# Mutating a minibinder against a restriction endonuclease

The target was a restriction endonuclease from Actinomycetota.

Target sequence: MITVTEELRNFAREHATKRMEFEFDRFGLDQTRRHSMIAMGTIGQLAFKQFLEMNQVDFEFQLQAGKFDDFDFVINGHIVEIKTSGYGNGSGWKDLNAIYNSSQLKQAVSKKYFCSVQVFVNGYHRSDKTFDLDNCTTATIAGWIKIEDISAYKPIQLPFSLAHLIPLSELNEIQSLLKL

Starting binder sequence: QDLPEDLQEAVDKAMKEHADELQDEYYYLYQEDPDSDEDMEFIINFRFKGKTYRLDITVDKNGKIISLKVYEV

The predicted pose of the binder on its target:
């Protein structure tokens, strides 16, 4: 569990604002929701960065242009993706699945990603589908999975596309990522 | 809903462009209450020929898209 400080929230807010300024395409979500979703993703990446720093891991950030993911981590030559999700309460997150859409898996293979790290943050309100950045105080790194292992979870048809469901209990424990 | 062919193509494109976001929202709503009988509502905006449109999507309790409604905004 990583504490999300006011400094991290401020950075995520400013980063989301700058990213919105440089994007030319309109988003499907309204501008406020899109800003908050970018901020949420940034918090997840900063929490993972803090985890690596606390464990004295050497890593690189890859700064992405506005049409790419915000940050990719490189740890000992391995490209590490960060997926961030919100949750409304803490009691049920271990009973959840991580979802990995088939289109995302195709992109991850094409981009030669080594693994995906699942991060959960508080402050997401499911009733109105908004992220309340000002009340985001904690991030939890639930675990990781190799991109090559995701296909072992047979895709199922969900309303918007095929997706792989990975039980959070079957993710690799995050401490094992430190041995890359 | 019968739409002009070019607008229907724009709707299909918007759905595809936002499929991952819509799927994530759907699945986390579903996991919160998998026994719910309530329909789930999703809204996206898209641009087409210089205008902004709103797409309202309804998904039933069985995960089936049962309504797509398009409005100019």
């Amino acid at each position: 569990m990583i504490t999300v400080t006011e400094e991290l929230r401020n950075f995520a807010r400013e980063h989301a604002t700058k990213r919105m300024e440089f994007e030319f395409d309109r988003f499907g979500l309204d501008q406020t929701r899109r800003h908050s979703m970018i901020a949420m993703g940034t918090i997840g990446q900063l929490a993972f960065k803090q985890f690596l720093e606390m464990n004295q891991v050497d890593f690189e950030f890859q700064l992405q242009a506005g049409k790419f993911d915000d940050f990719d981590f490189v740890i000992n030559g391995h490209i590490v993706e960060i997926k961030t999700s919100g949750y409304g309460n803490g009691s049920g997150w271990k009973d959840l699945n991580a979802i990995y859409n088939s289109s995302q898996l195709k992109q991850a293979v094409s981009k030669k990603y080594f693994c995906s790290v699942q991060v959960f943050v508080n402050g997401y309100h499911r009733s109105d589908k908004t992220f309340d950045l000002d009340n985001c105080t904690t991030a939890t790194i639930a675990g990781w999975i190799k991109i090559e292992d995701i296909s072992a979870y047979k895709p199922i048809q969900l309303p918007f596309s095929l997706a792989h469901l990975i039980p959070l209990s079957e993710l690799n424990e995050i401490q094992s990522l430190l041995k890359l | 809903q019968d739409l002009p062919e070019d607008l229907q193509e724009a709707v299909d494109k918007a759905m595809k462009e936002h499929a991952d976001e819509l799927q994530d929202e759907y699945y986390y709503l579903y996991q919160e209450d998998p026994d719910s009988d309530e329909d789930m509502e999703f809204i996206i905006n898209f641009r087409f020929k210089g205008k902004t449109y709103r797409l309202d999507i309804t998904v039933d309790k069985n995960g089936k898209i049962i309504s797509l409604k398009v409005y100019e905004v």

Each effect described here came from a computed assessment of a predicted interface, so neither structures nor outcomes were measured.

## 1. Q23N

Let us begin in the binder's first helix with Q23N, which raised predicted affinity. Gln23 had hydrogen-bonded to the target's Ser161 and to the backbone of Phe160 and Ser161. Asparagine, one methylene shorter, kept those bonds and added one to target Asn101, while giving up contact with Ile99. The shorter amide may simply have fitted these polar partners better. This variant became the template, the design on which further mutations were made.

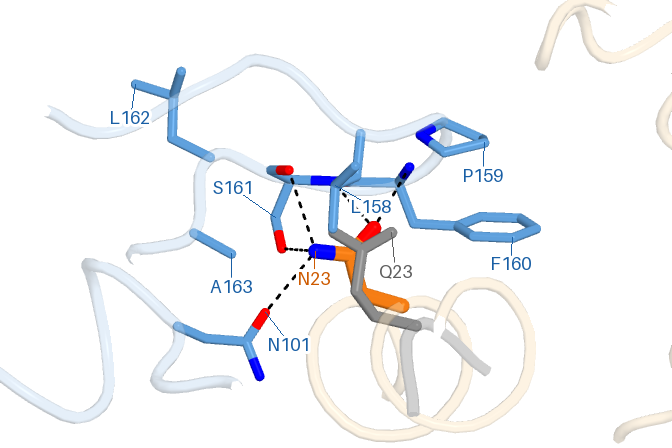
Q23N, with the old side chain in gray, the new one in orange, and target residues including Asn101, Phe160 and Ser161 in blue. These views use one predicted model apiece and draw its polar contacts as dashes; the discussion ignores those that don't recur across predictions.

## 2. A19P

One helical turn earlier, A19P brought a large predicted loss. Ala19 had rested against the target's Phe160, and with proline there the binder could not be placed reliably. Proline lacks the amide hydrogen that a helix uses for its backbone bonds, so a distorted helix was a likely cause. The template kept alanine.

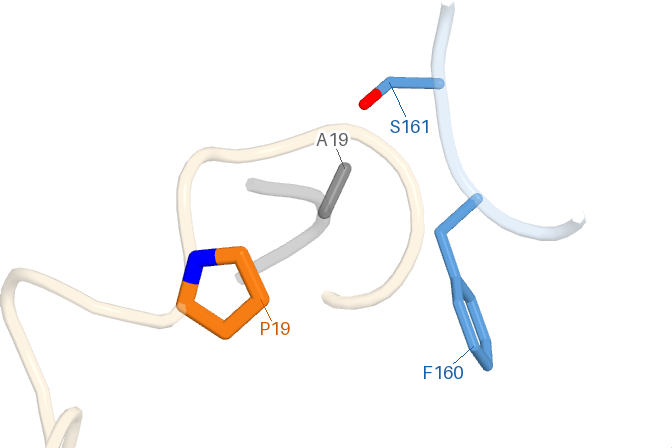
A19P beside target Phe160 and Ser161, with the variant laid onto the template's pose.

## 3. I43V

In the binder's first strand, I43V left predicted affinity about the same. Isoleucine had only grazed the target's Gly28 and Arg33, and valine was similarly marginal against Gly28 and Leu29. The missing methyl group apparently mattered little, and the mutation was not kept.

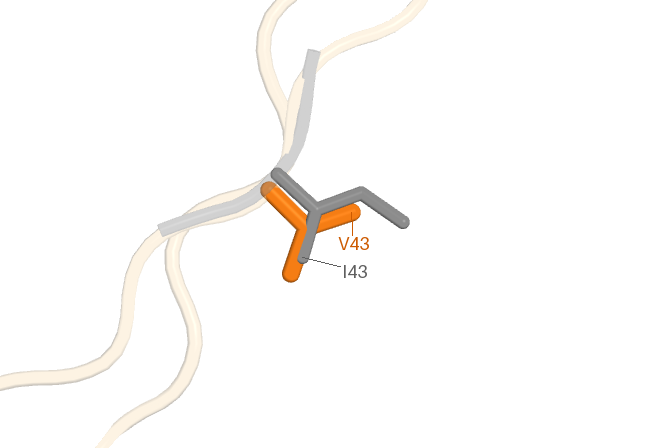
I43V, with no target residue close enough to be drawn.

## 4. Q31D

Predicted affinity fell with Q31D, near the end of the first helix. Gln31 had lain against the target's Leu96 and hydrogen-bonded to the backbone of Asn97. Aspartate still met Leu96 and formed a salt bridge with target Arg126, but the backbone bond disappeared, as did one from binder Glu32 to target Gly88. The new charge pair seemingly did not repay those losses, so Gln31 stayed.

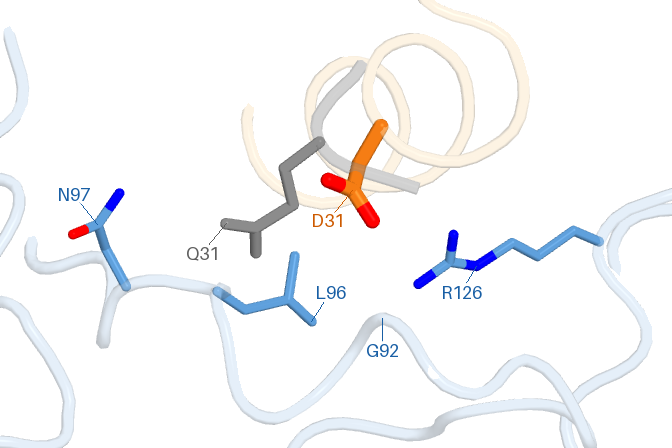
Q31D with target Leu96, Asn97 and Arg126.

## 5. E25L

E25L, also on the first helix, made no appreciable difference to predicted affinity. Glu25 had formed a salt bridge with the target's Arg33, whereas leucine hardly reached that residue. This suggested that the bridge was worth little, as is common when water competes for both charges. The template was left as it was.

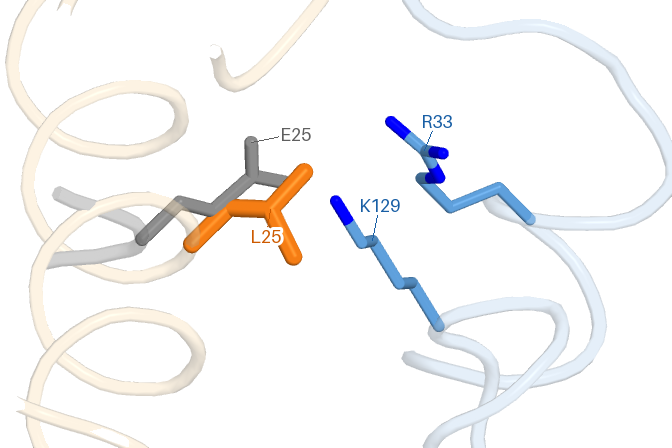
E25L with target Arg33 and Lys129.

## 6. Y27P

With Y27P, predicted affinity decreased sharply. From the first helix, Tyr27 had hydrogen-bonded to the target's Asn97 and packed against Asn97, Ile99, Leu158 and Leu165. The proline variant had no dependable bound arrangement and was dropped. Notice that it both removed the ring and probably disturbed the helix, two causes that this variant could not separate.

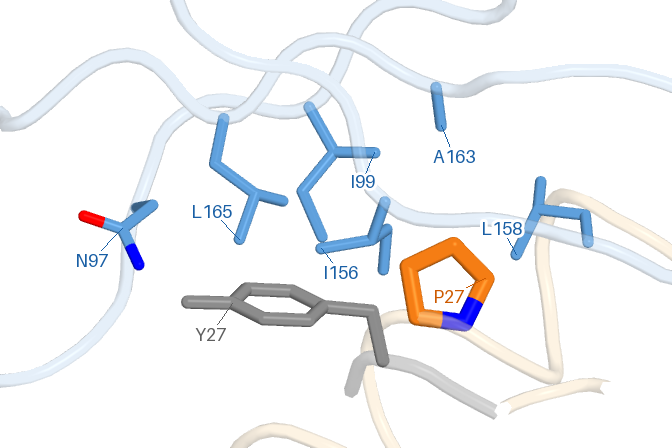
Y27P with target residues including Asn97, Ile99, Leu158 and Leu165.

## 7. E32N

At the end of the first helix, E32N produced a predicted gain. Glu32 had leaned on the target's Arg126 and hydrogen-bonded to the backbone of Gly88. Asparagine bonded to the backbones of both Gly86 and Gly88 and settled against target Tyr87 and Tyr124. An amide can donate as well as accept hydrogen bonds, which plausibly suited the accessible backbone of this glycine-rich stretch. The template now carried Q23N and E32N.

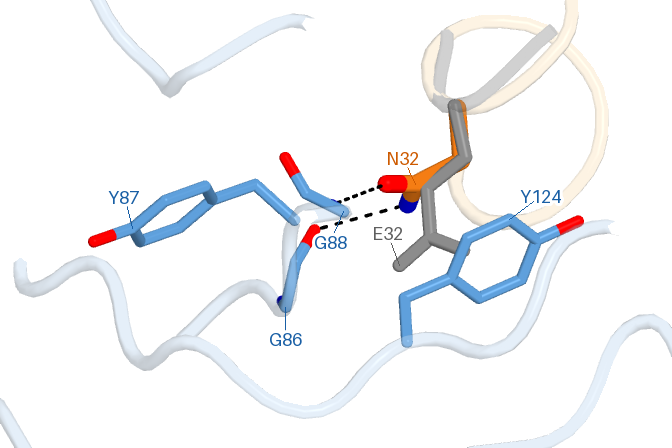
E32N with target Gly86, Tyr87, Gly88 and Tyr124, the old binder laid onto the new pose.

## 8. I44T

Predicted affinity held roughly steady with I44T in the first strand. Ile44 had made no consistent contact with the target, and threonine merely brushed the target's Leu29 and Arg34. The new hydroxyl appeared to find no useful partner, and the mutation was set aside.

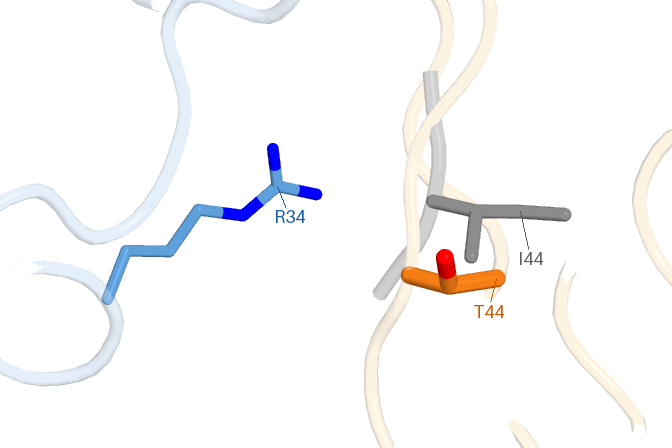
I44T near target Arg34.

## 9. Y27R

Back on the first helix, Y27R lowered predicted affinity. Arginine still touched the target's Ile99, but it lost tyrosine's contacts with Asn97 and Leu165 and brought a positive charge close to target Lys83. Other contacts rearranged too: binder Asp20 let go of target Asn101, while binder Asp24 gained a bond to target Gln104. Lost packing and charge repulsion could both have contributed, and the template kept tyrosine.

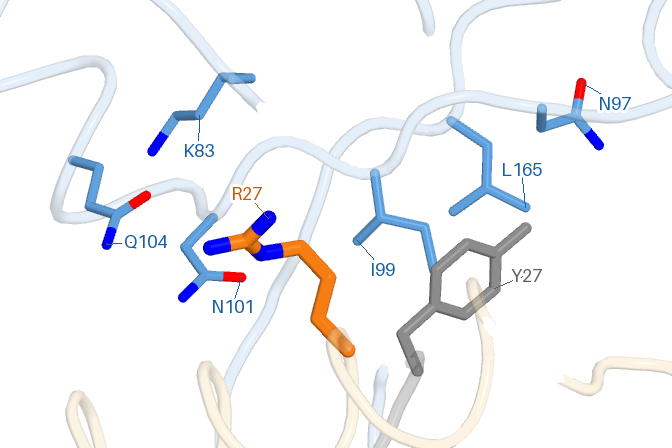
Y27R with target residues including Lys83, Asn97, Ile99 and Leu165.

## 10. E25L

E25L was then made on the template containing Asn32, and predicted affinity increased. In this background Glu25 had no salt bridge and scarcely reached the target's Arg33. Leucine packed against target Leu29 and Arg33, and binder Tyr28 picked up a contact with target Phe131.

Why had the same mutation been neutral before? The two templates differed only by E32N, which may have seated the helix so that a nonpolar side chain could reach the target's Leu29 and the hydrocarbon part of Arg33. E25L joined the template.

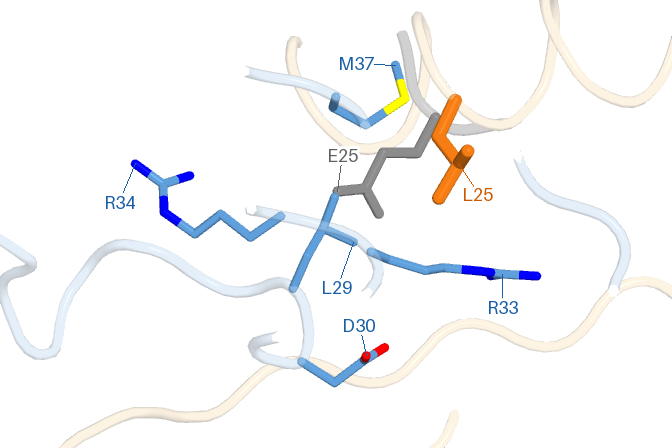
E25L with target residues including Leu29, Arg33 and Met37.

## 11. Y27Q

Predicted affinity was far lower with Y27Q. Glutamine retained contact with the target's Ile99 but neither bonded to Asn97 nor reached Leu165. Next door, binder Tyr28 lost its packing against target Ser85 and Phe131. Glutamine is uncharged and comfortable in a helix, so the result pointed to the value of the tyrosine side chain itself. The variant was discarded.

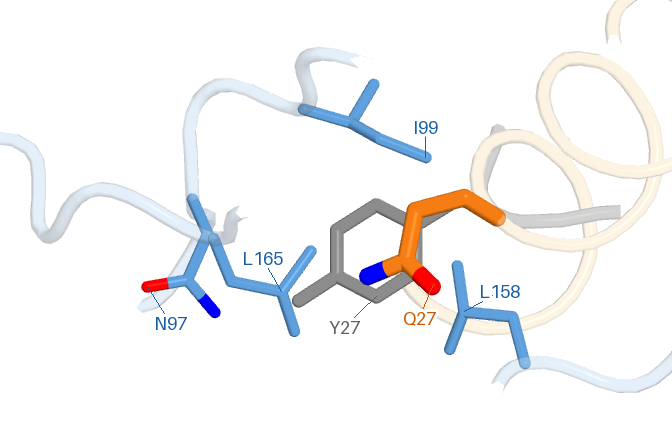
Y27Q with target Asn97, Ile99, Leu158 and Leu165.

## 12. I44L

The strand mutation I44L had little effect on predicted affinity. In the current template Ile44 lay against the target's Gly28, and leucine extended that contact to Leu29. The extra touch brought no evident benefit, and isoleucine remained.

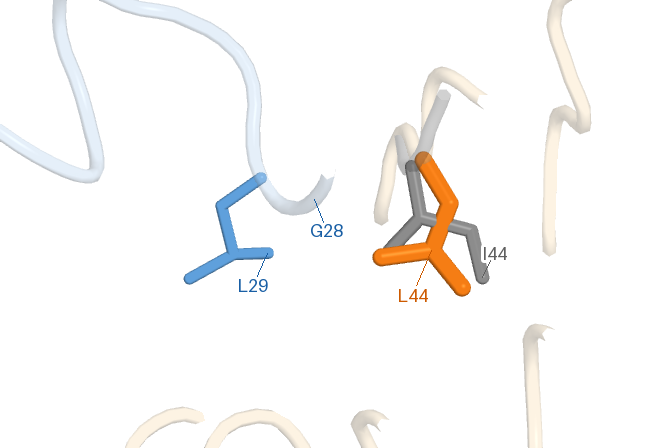
I44L beside target Gly28 and Leu29.

## 13. D24E

D24E, in the first helix, left predicted affinity essentially unchanged. Aspartate and glutamate each formed a salt bridge with the target's Lys83 and a hydrogen bond with Asn101. The site seemed to accept a carboxylate on either length of side chain, and the template kept Asp24.

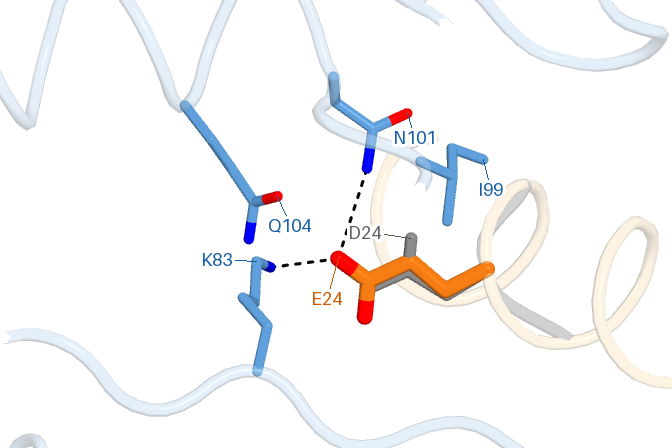
D24E with target Lys83, Ile99, Asn101 and Gln104.

## 14. Q31M

Neither a clear predicted gain nor a loss came from Q31M. Methionine gave up glutamine's bond to the backbone of target Asn97, but it packed against Tyr87 and Phe120 as well as Leu96. Its backbone also bonded to that of target Gly88, while binder Asn32 lost its own bond there. Nonpolar packing may have supplied the compensation that aspartate had lacked at this position. The mutation was not carried forward.

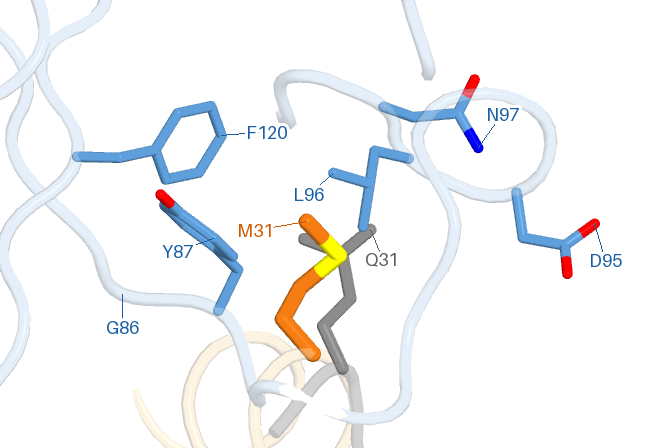
Q31M with target residues including Tyr87, Leu96, Asn97 and Phe120.

## 15. Y27D

Y27D caused a steep fall in predicted affinity. Of tyrosine's target partners, Asn97, Ile99 and Leu165, aspartate kept only Ile99. A short, charged side chain was presumably a poor cover for this largely nonpolar patch, and Tyr27 stayed in the template.

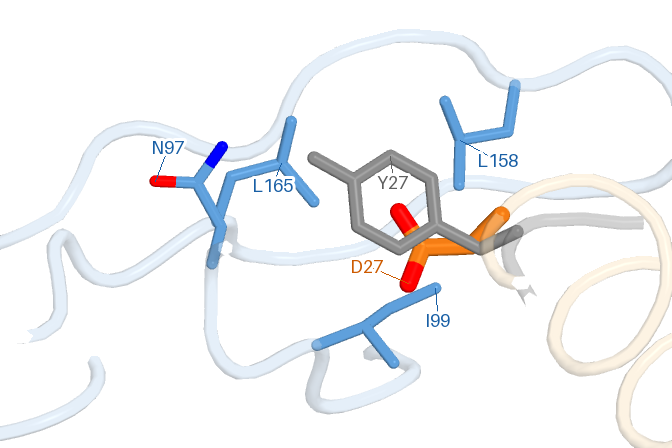
Y27D with target Asn97, Ile99, Leu158 and Leu165.

## 16. R47N

Further along the first strand, R47N gave about the same predicted affinity as the template. Arg47 had no stable partner on the target, whereas asparagine rested against the target's Phe27. The contacts did not explain why this added nothing, and the variant was not adopted.

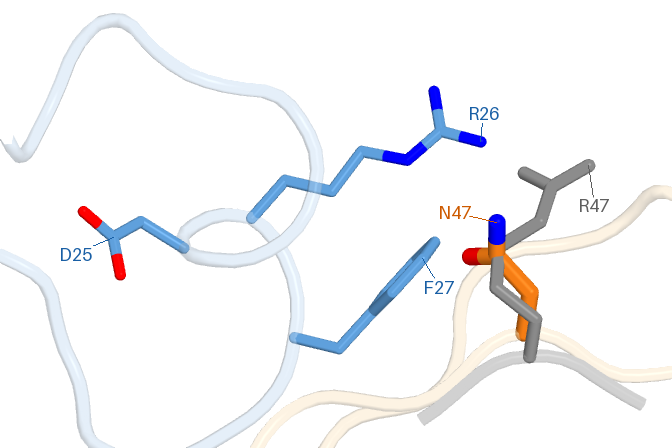
R47N near target Asp25, Arg26 and Phe27.

## 17. N45D

Predicted affinity hardly moved with N45D on the same strand. Both residues made a backbone-to-backbone hydrogen bond with the target's Gly28. Aspartate also touched target Phe27, whose backbone gained a bond from binder His18. The swap was probably tolerated because the Gly28 bond did not involve the side chain. Asn45 was retained.

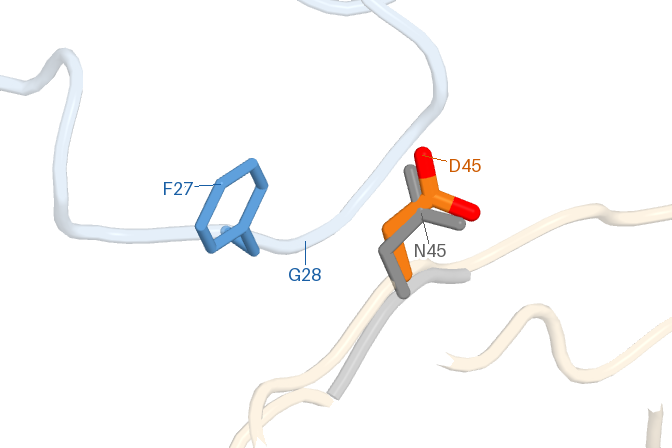
N45D beside target Phe27 and Gly28.

## The final design and what the predictions favored

The best design combined Q23N, E25L and E32N, and its predicted affinity was far higher than that of the starting binder.

Final binder sequence: QDLPEDLQEAVDKAMKEHADELNDLYYYLYQNDPDSDEDMEFIINFRFKGKTYRLDITVDKNGKIISLKVYEV

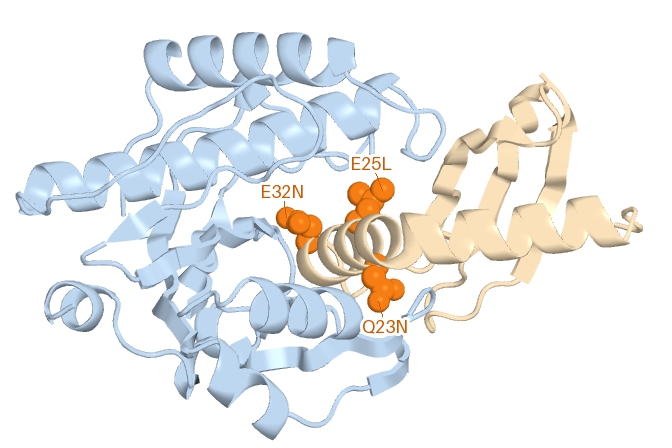
The whole final complex, with the target in pale blue, the binder in pale orange, and the mutated side chains Asn23, Leu25 and Asn32 as orange spheres.

So what did this target want? The predictions favored an interface carried mainly by the binder's first helix. They favored tyrosine at position 27, covering target Ile99 and Leu165 while bonding to Asn97, over every replacement tried. They favored short amides at positions 23 and 32, the first bonding to target Asn101 and the Phe160–Ser161 segment, the second to the target backbone around Gly88. At position 25 they favored leucine against target Leu29 and Arg33, though only once Asn32 was present. Position 24 took either acidic residue opposite target Lys83, and position 31 took glutamine or methionine.

In the confidently modelled final complex, binder Met15, Ala19, Leu22, Phe42, Ile57, Val59 and Ile65 gave target Phe160 a nonpolar surround, and binder Tyr28 packed against target residues including Met40, Tyr124 and Phe131. Of those binder positions only 19 was mutated, so the importance of the others remained an inference. The first strand met target Gly28 and Asp30 through backbone bonds, and the side-chain changes tried along it made little difference.

The predictions argued against proline at helix positions 19 and 27, against trading the Tyr27 ring for a polar or charged chain, and against aspartate at position 31, even with the salt bridge it offered.